User: The target is a PPC domain-containing protein from the Parcubacteria group.

Target sequence: MKSFPLSRGEWLVRLDEGEEAVAALMLFVRTKRLRGATFYGQGSLKNPVLAYYDLKKKRYLERQFHGLYEAVGMTGNLAMLGGAPALHCHLVIGDRSLKTHAGHLVRGAAGGTLEVVLRTTRPLRRARDAQTGLNVIL

Starting minibinder: MDEIDRIYLELLLEAYDAARAGKYTKDALKKRIKEMAFNLKNPKDKKDFVREIEVFVDDKIFQ

Predicted complex (target, then binder):
């Protein structure tokens, strides 16, 4: 993983082949001591796991994908949950036939590269919302 | 990347993989932090590792 300053409070974070995307971004936000941010990116992912939140059942339905995918669009934010940083990330992937799947990013390793632009915000907080069962921005 | 950050990443990835495999517990994480972060001089760093990694695992596995 390598980072490049773009402007004050903004970086391009390059993930290299085999780096787990969520863990690498967690390391970046910890190193910079960030308490709020937005980010977007693109590249490729290996073996991603995506999830869909069923609001009625209040649980995630996960799907494991196998092989290399285009990371067509990754979007997310950083907020504090119980005093620790927590990432919330959604992803659109494309297969070799250019068909798409999308959902909450659970895990995935950078395929060739993943390029993430991250911009700091004011501190943001999340907490569990009993009505939805989700950790929502406060 | 300094030594503290490398230890954090290793612990985070290890805890995450174990949690996905159904093998890691909170006590196992605390033990690994003691083993890998033994030589860290600032006790706040160890405390921060426990809190941050537990929240990360709970947030990702529960979601």
């Amino acid at each position: 993983m390598k980072s490049f300053p773009l402007s004050r409070g903004e970086w391009l974070v390059r993930l290299d082949e085999g780096e787990e995307a969520v863990a690498a971004l967690m390391l970046f936000v910890r190193t910079k001591r960030l308490r709020g941010a937005t980010f977007y990116g693109q590249g490729s992912l290996k073996n991603p796991v995506l999830a869909y939140y069923d609001l009625k059942k209040k649980r995630y339905l996960e799907r494991q994908f196998h092989g290399l995918y285009e990371a067509v669009g990754m979007t997310g934010n950083l907020a504090m949950l119980g005093g620790a940083p927590a990432l919330h990330c959604h992803l659109v992937i494309g297969d070799r036939s250019l068909k798409t799947h999308a959902g909450h990013l659970v895990r995935g390793a950078a395929g060739g590269t993943l390029e993430v632009v991250l911009r700091t915000t004011r501190p943001l907080r999340r907490a569990r919302d009993a009505q939805t069962g989700l950790n929502v921005i406060l | 990347m300094d030594e503290i950050d490398r230890i954090y990443l290793e612990l985070l990835l290890e805890a995450y993989d174990a949690a996905r495999a159904g093998k890691y517990t909170k006590d196992a994480l605390k033990k690994r932090i003691k083993e890998m972060a033994f030589n860290l001089k600032n006790p706040k760093d160890k405390k921060d590792f426990v809190r941050e990694i537990e929240v990360f695992v709970d947030d990702k596995i529960f979601q």

All structures and binding effects here are computed predictions, not measurements.

The first round combines Y16F, K60Q and Q63H. Binder Y16 touches target V106 and R107 and hydrogen-bonds to V106's backbone, K60 hydrogen-bonds to target L87's backbone, and Q63 touches target Y60. What happens?

Advisor: Together they give a large predicted gain and become the working design. F16 contacts target E20, V22 and R107. Q60 touches target V22 and hydrogen-bonds to the L105 and V106 backbone, while H63 meets target Y60 and V106 and hydrogen-bonds to E62. These bonds may help, but this round cannot apportion credit.

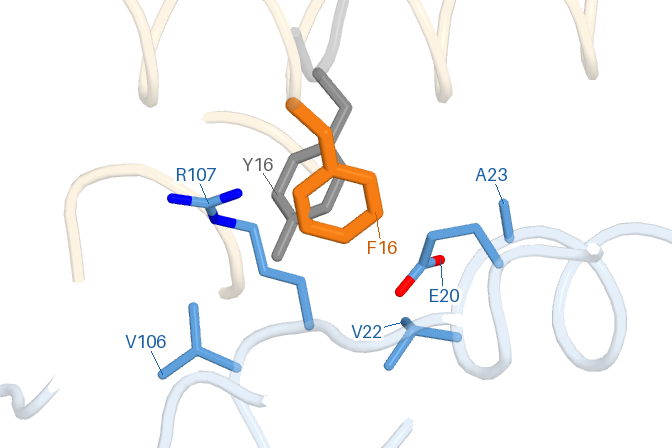
Y16F is shown with the old side chain gray, the new one orange, and target E20, V22, V106 and R107 blue. Throughout, dashed lines are the polar contacts of just the one model drawn; some don't hold up in repeat predictions, and the text doesn't count them.

User: Binder V55, in helix 3, rests against target L81 and A84. What does V55T do?

Advisor: It is predicted to be harmless but no improvement, so valine stays. Threonine keeps both contacts, probably because its branched shape resembles valine's.

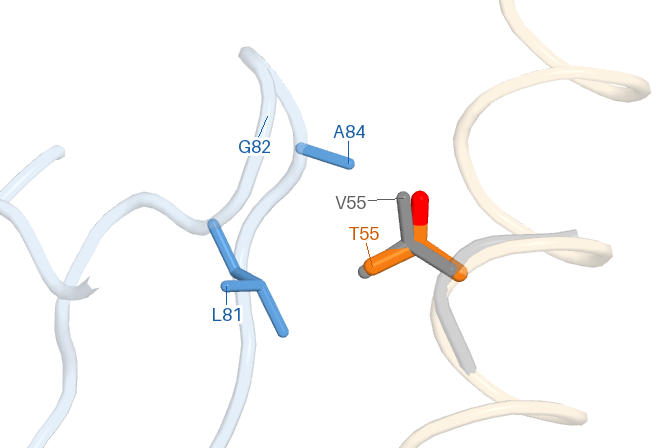
V55T lies beside target L81 and A84.

User: And V55R, against the same target residues?

Advisor: That is predicted to destabilize the complex greatly. Arginine still reaches target L81 and A84, but its long, charged side chain likely suits this nonpolar patch poorly.

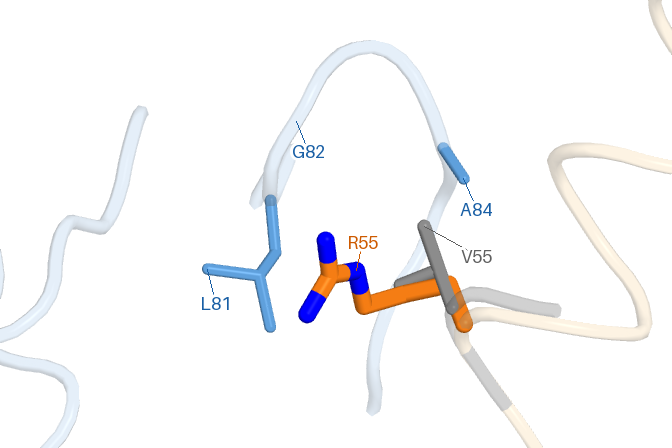
V55R appears with target L81, G82 and A84.

User: Binder M36, in helix 2, has no consistent target contact. What about M36A?

Advisor: The design is predicted to bind more tightly, and A36 is carried forward. Alanine also lacks consistent contacts, but target R107 gains a salt bridge with binder D17 and a hydrogen bond with binder F16's backbone, suggesting an indirect effect.

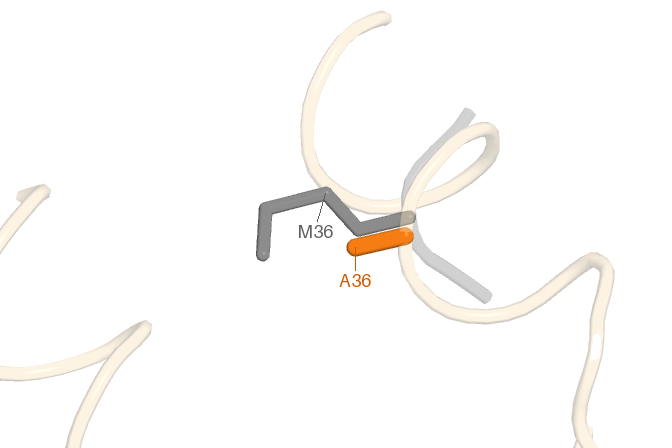
M36A has no target residue close enough to draw.

User: Binder D59, in helix 3, touches target L81 and hydrogen-bonds to N135. How does D59Y fare?

Advisor: It is predicted to stabilize the complex and joins the working design. Tyrosine lies against target L81, A86, H88, R126 and N135. Its broad ring probably covers enough surface to outweigh the lost hydrogen bond.

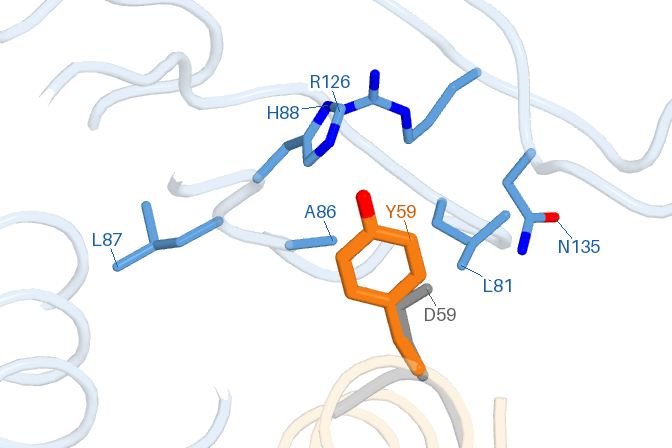
D59Y is drawn among target L81, A86, H88, R126 and N135.

User: The binder's terminal H63 now touches only target Y60. What if H63Q restores glutamine?

Advisor: The predicted loss is large, so histidine stays. Glutamine also touches target Y60, leaving the difference unexplained by contacts alone. Perhaps histidine's ring fits better against the aromatic side chain.

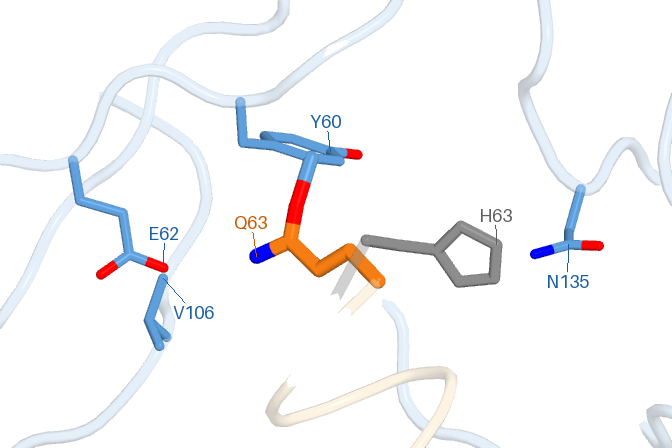
H63Q sits near target Y60 and E62.

User: Binder Y59 spans the patch around target L81 and H88. What comes of Y59H?

Advisor: This version is predicted to bind more weakly. Histidine touches target L81 and A86 and hydrogen-bonds to N135 and the L87 backbone, but misses H88 and R126. Tyrosine's reach seems worth more than those bonds.

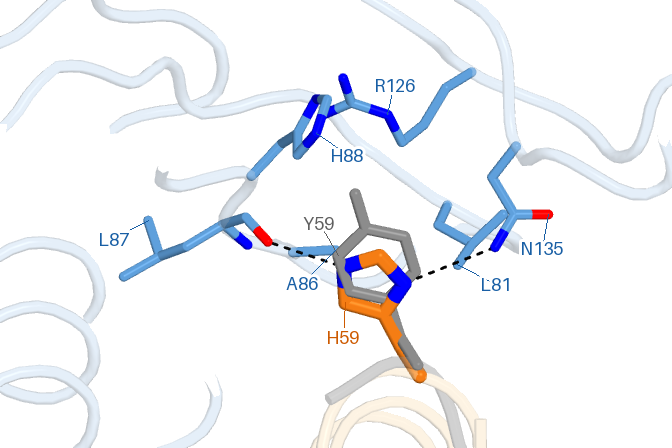
Y59H is shown with target L81, A86, L87 and N135.

User: Binder D48, in helix 3, only grazes target R30. Does D48E matter?

Advisor: It is predicted to be harmful. Glutamate keeps the charge but makes no lasting target contact. The cause is unclear, though the salt bridge between binder R20 and target E62 disappears elsewhere.

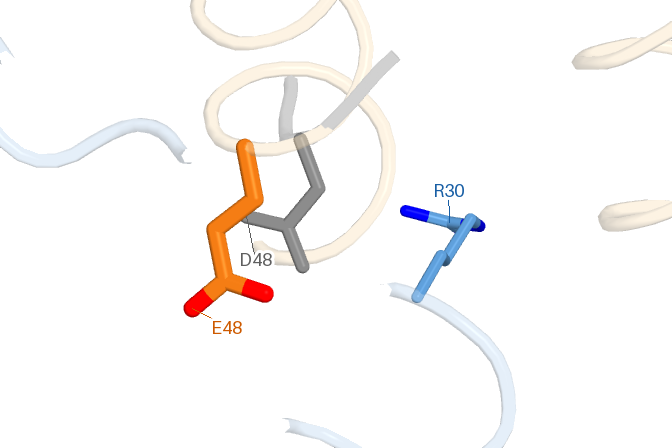
D48E appears with target R30.

User: Binder R20, in helix 1, touches target V49 and pairs with E62, close to the similarly charged R107. What about R20Y?

Advisor: The result is a predicted loss. Tyrosine contacts target V49, E62, V106 and R107, but its hydrogen bond to E62 may be a poor substitute for the salt bridge.

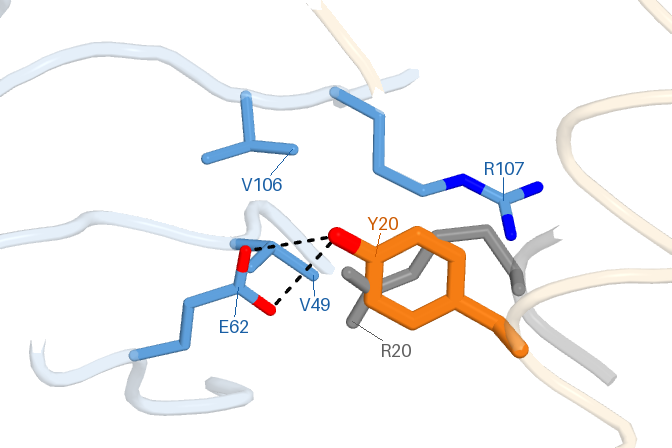
R20Y faces target V49, E62, V106 and R107.

User: This round combines Y59D, Q60K and H63R. Binder Y59 covers the target's L81 patch, Q60 bonds to the target's L105 and V106 backbone, and H63 touches target Y60. What follows?

Advisor: The combination is predicted to bind far more weakly. D59 keeps only target L81 and N135, K60 bonds to target L87's backbone instead, and R63 adds a salt bridge with target E62. Reduced coverage and altered backbone bonding may both contribute, but their shares are unknown.

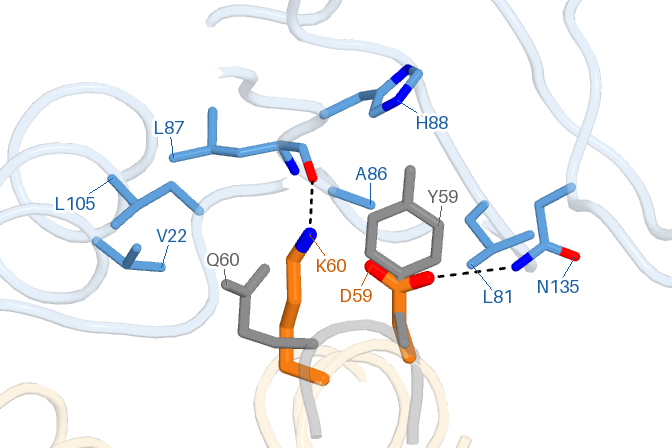
Y59D and Q60K are drawn near target L81, L87, L105 and N135.

User: Binder Y8, in helix 1, leans on target L27 and R30. How does Y8F do?

Advisor: Removing the hydroxyl is predicted to destabilize the complex. Phenylalanine keeps both neighbors and adds target M26, so the contacts offer no clear explanation.

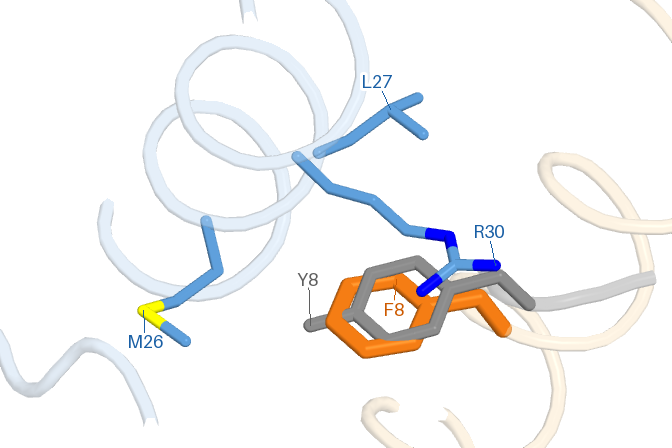
Y8F lies alongside target M26, L27 and R30.

User: What about R51H, Y59H and Q60W together? Binder R51 skims target G82, G83 and A84, Y59 covers the target's L81 patch, and Q60 bonds to target L105 and V106.

Advisor: They bring a large predicted loss. H51 hydrogen-bonds to target G82's backbone, and H59 again misses target H88 and R126. W60 touches target V22, L87, L105 and V106, keeping the V106 backbone bond but losing the one to L105. Y59H is unfavorable alone, and the other replacements may add to the cost.

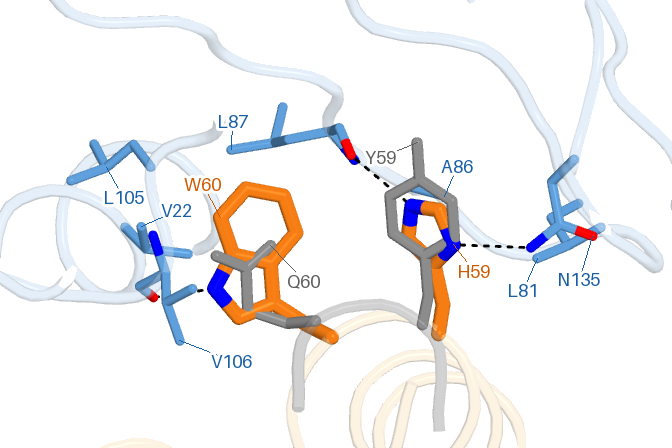
Y59H and Q60W appear with target V22, L87, L105, V106 and N135.

User: Besides its backbone bonds, binder Q60 touches target V22 and V106. What does Q60I do alone?

Advisor: It is predicted to be very harmful. Isoleucine touches only target L87, and its side chain cannot hydrogen-bond. This suggests that glutamine's amide, both a donor and an acceptor, is well matched to the target strand's backbone.

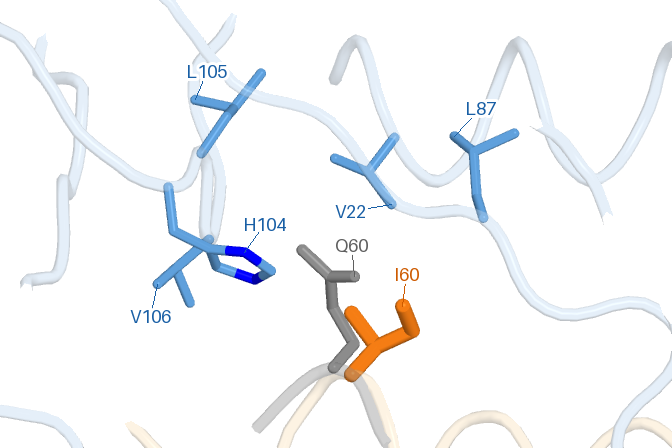
Q60I is shown near target V22, L87, L105 and V106.

User: And Y59I, where the binder's tyrosine meets target L81, A86, H88, R126 and N135?

Advisor: Weaker binding is predicted. Isoleucine retains only target A86. Like aspartate and histidine, it is probably too small to span the patch.

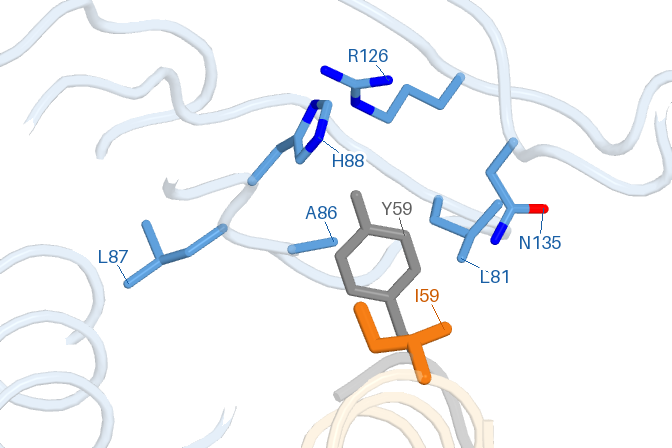
Y59I is drawn with target L81, A86, H88 and R126.

User: Binder H63 rests on target Y60. How does H63R fare by itself?

Advisor: It gives a predicted loss, though a smaller one than glutamine. Arginine still touches target Y60, here without the E62 salt bridge. A preference for histidine's ring remains plausible.

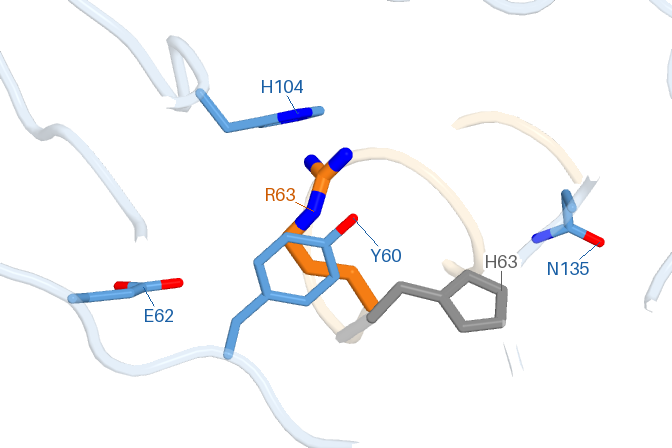
H63R sits beside target Y60 and E62.

User: Binder R20 touches target V49 and forms a salt bridge with E62. What does R20K change?

Advisor: It is predicted to destabilize the complex, so arginine stays. Lysine loses both interactions and lies against the positive target R107. Charge alone appears insufficient without arginine's reach to E62.

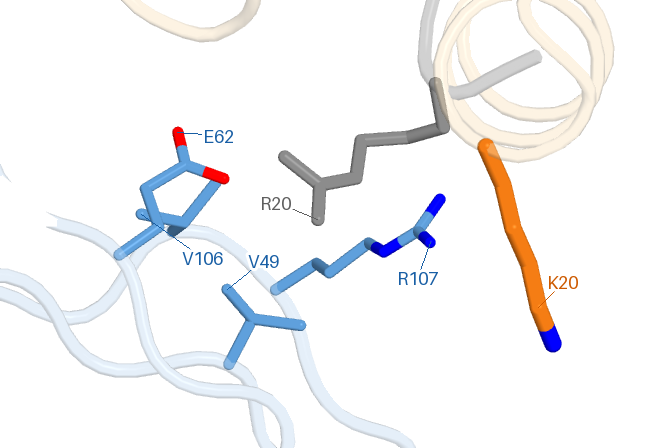
R20K appears among target V49, E62 and R107.

User: Which design is best overall?

Advisor: The working design carrying Y16F, M36A, D59Y, K60Q and Q63H. It is predicted to bind far more tightly than the start, with a confidently modelled interface.

Final sequence: MDEIDRIYLELLLEAFDAARAGKYTKDALKKRIKEAAFNLKNPKDKKDFVREIEVFVDYQIFH

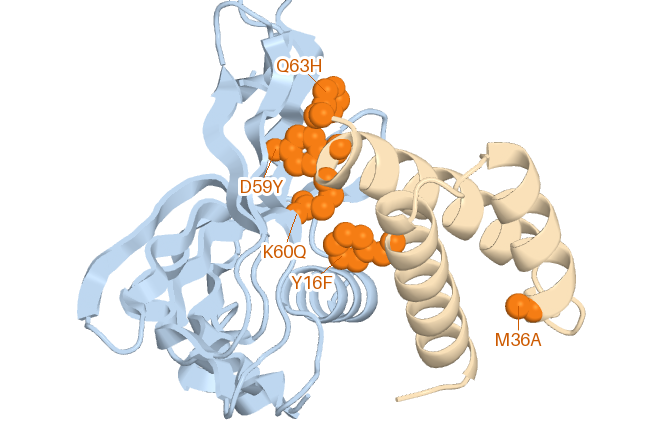
The final complex shows the target pale blue, the binder pale orange, and side chains that differ from the start as orange spheres.

User: What does this target want from a binder?

Advisor: The predictions favor a large aromatic at binder position 59, glutamine at 60 to bond with the target's L105 and V106 backbone, and histidine at 63 against target Y60. They also favor arginine at 20 for target E62, tyrosine at 8, and a small, branched side chain at 55 beside target L81 and A84. Alanine at 36 seems to help indirectly.

Binder L9, L12, L13 and F56 cover the target helix bearing V22, A23, M26 and L27, while binder D5 and E52 pair with target R30, and binder D17 with target R107. These positions are untested, and F16 is never tested alone.

The predictions argue against arginine at binder position 55, smaller side chains at 59, and giving up the backbone bonds at 60. Even the conservative replacements Y8F, R20K and D48E are predicted to weaken binding.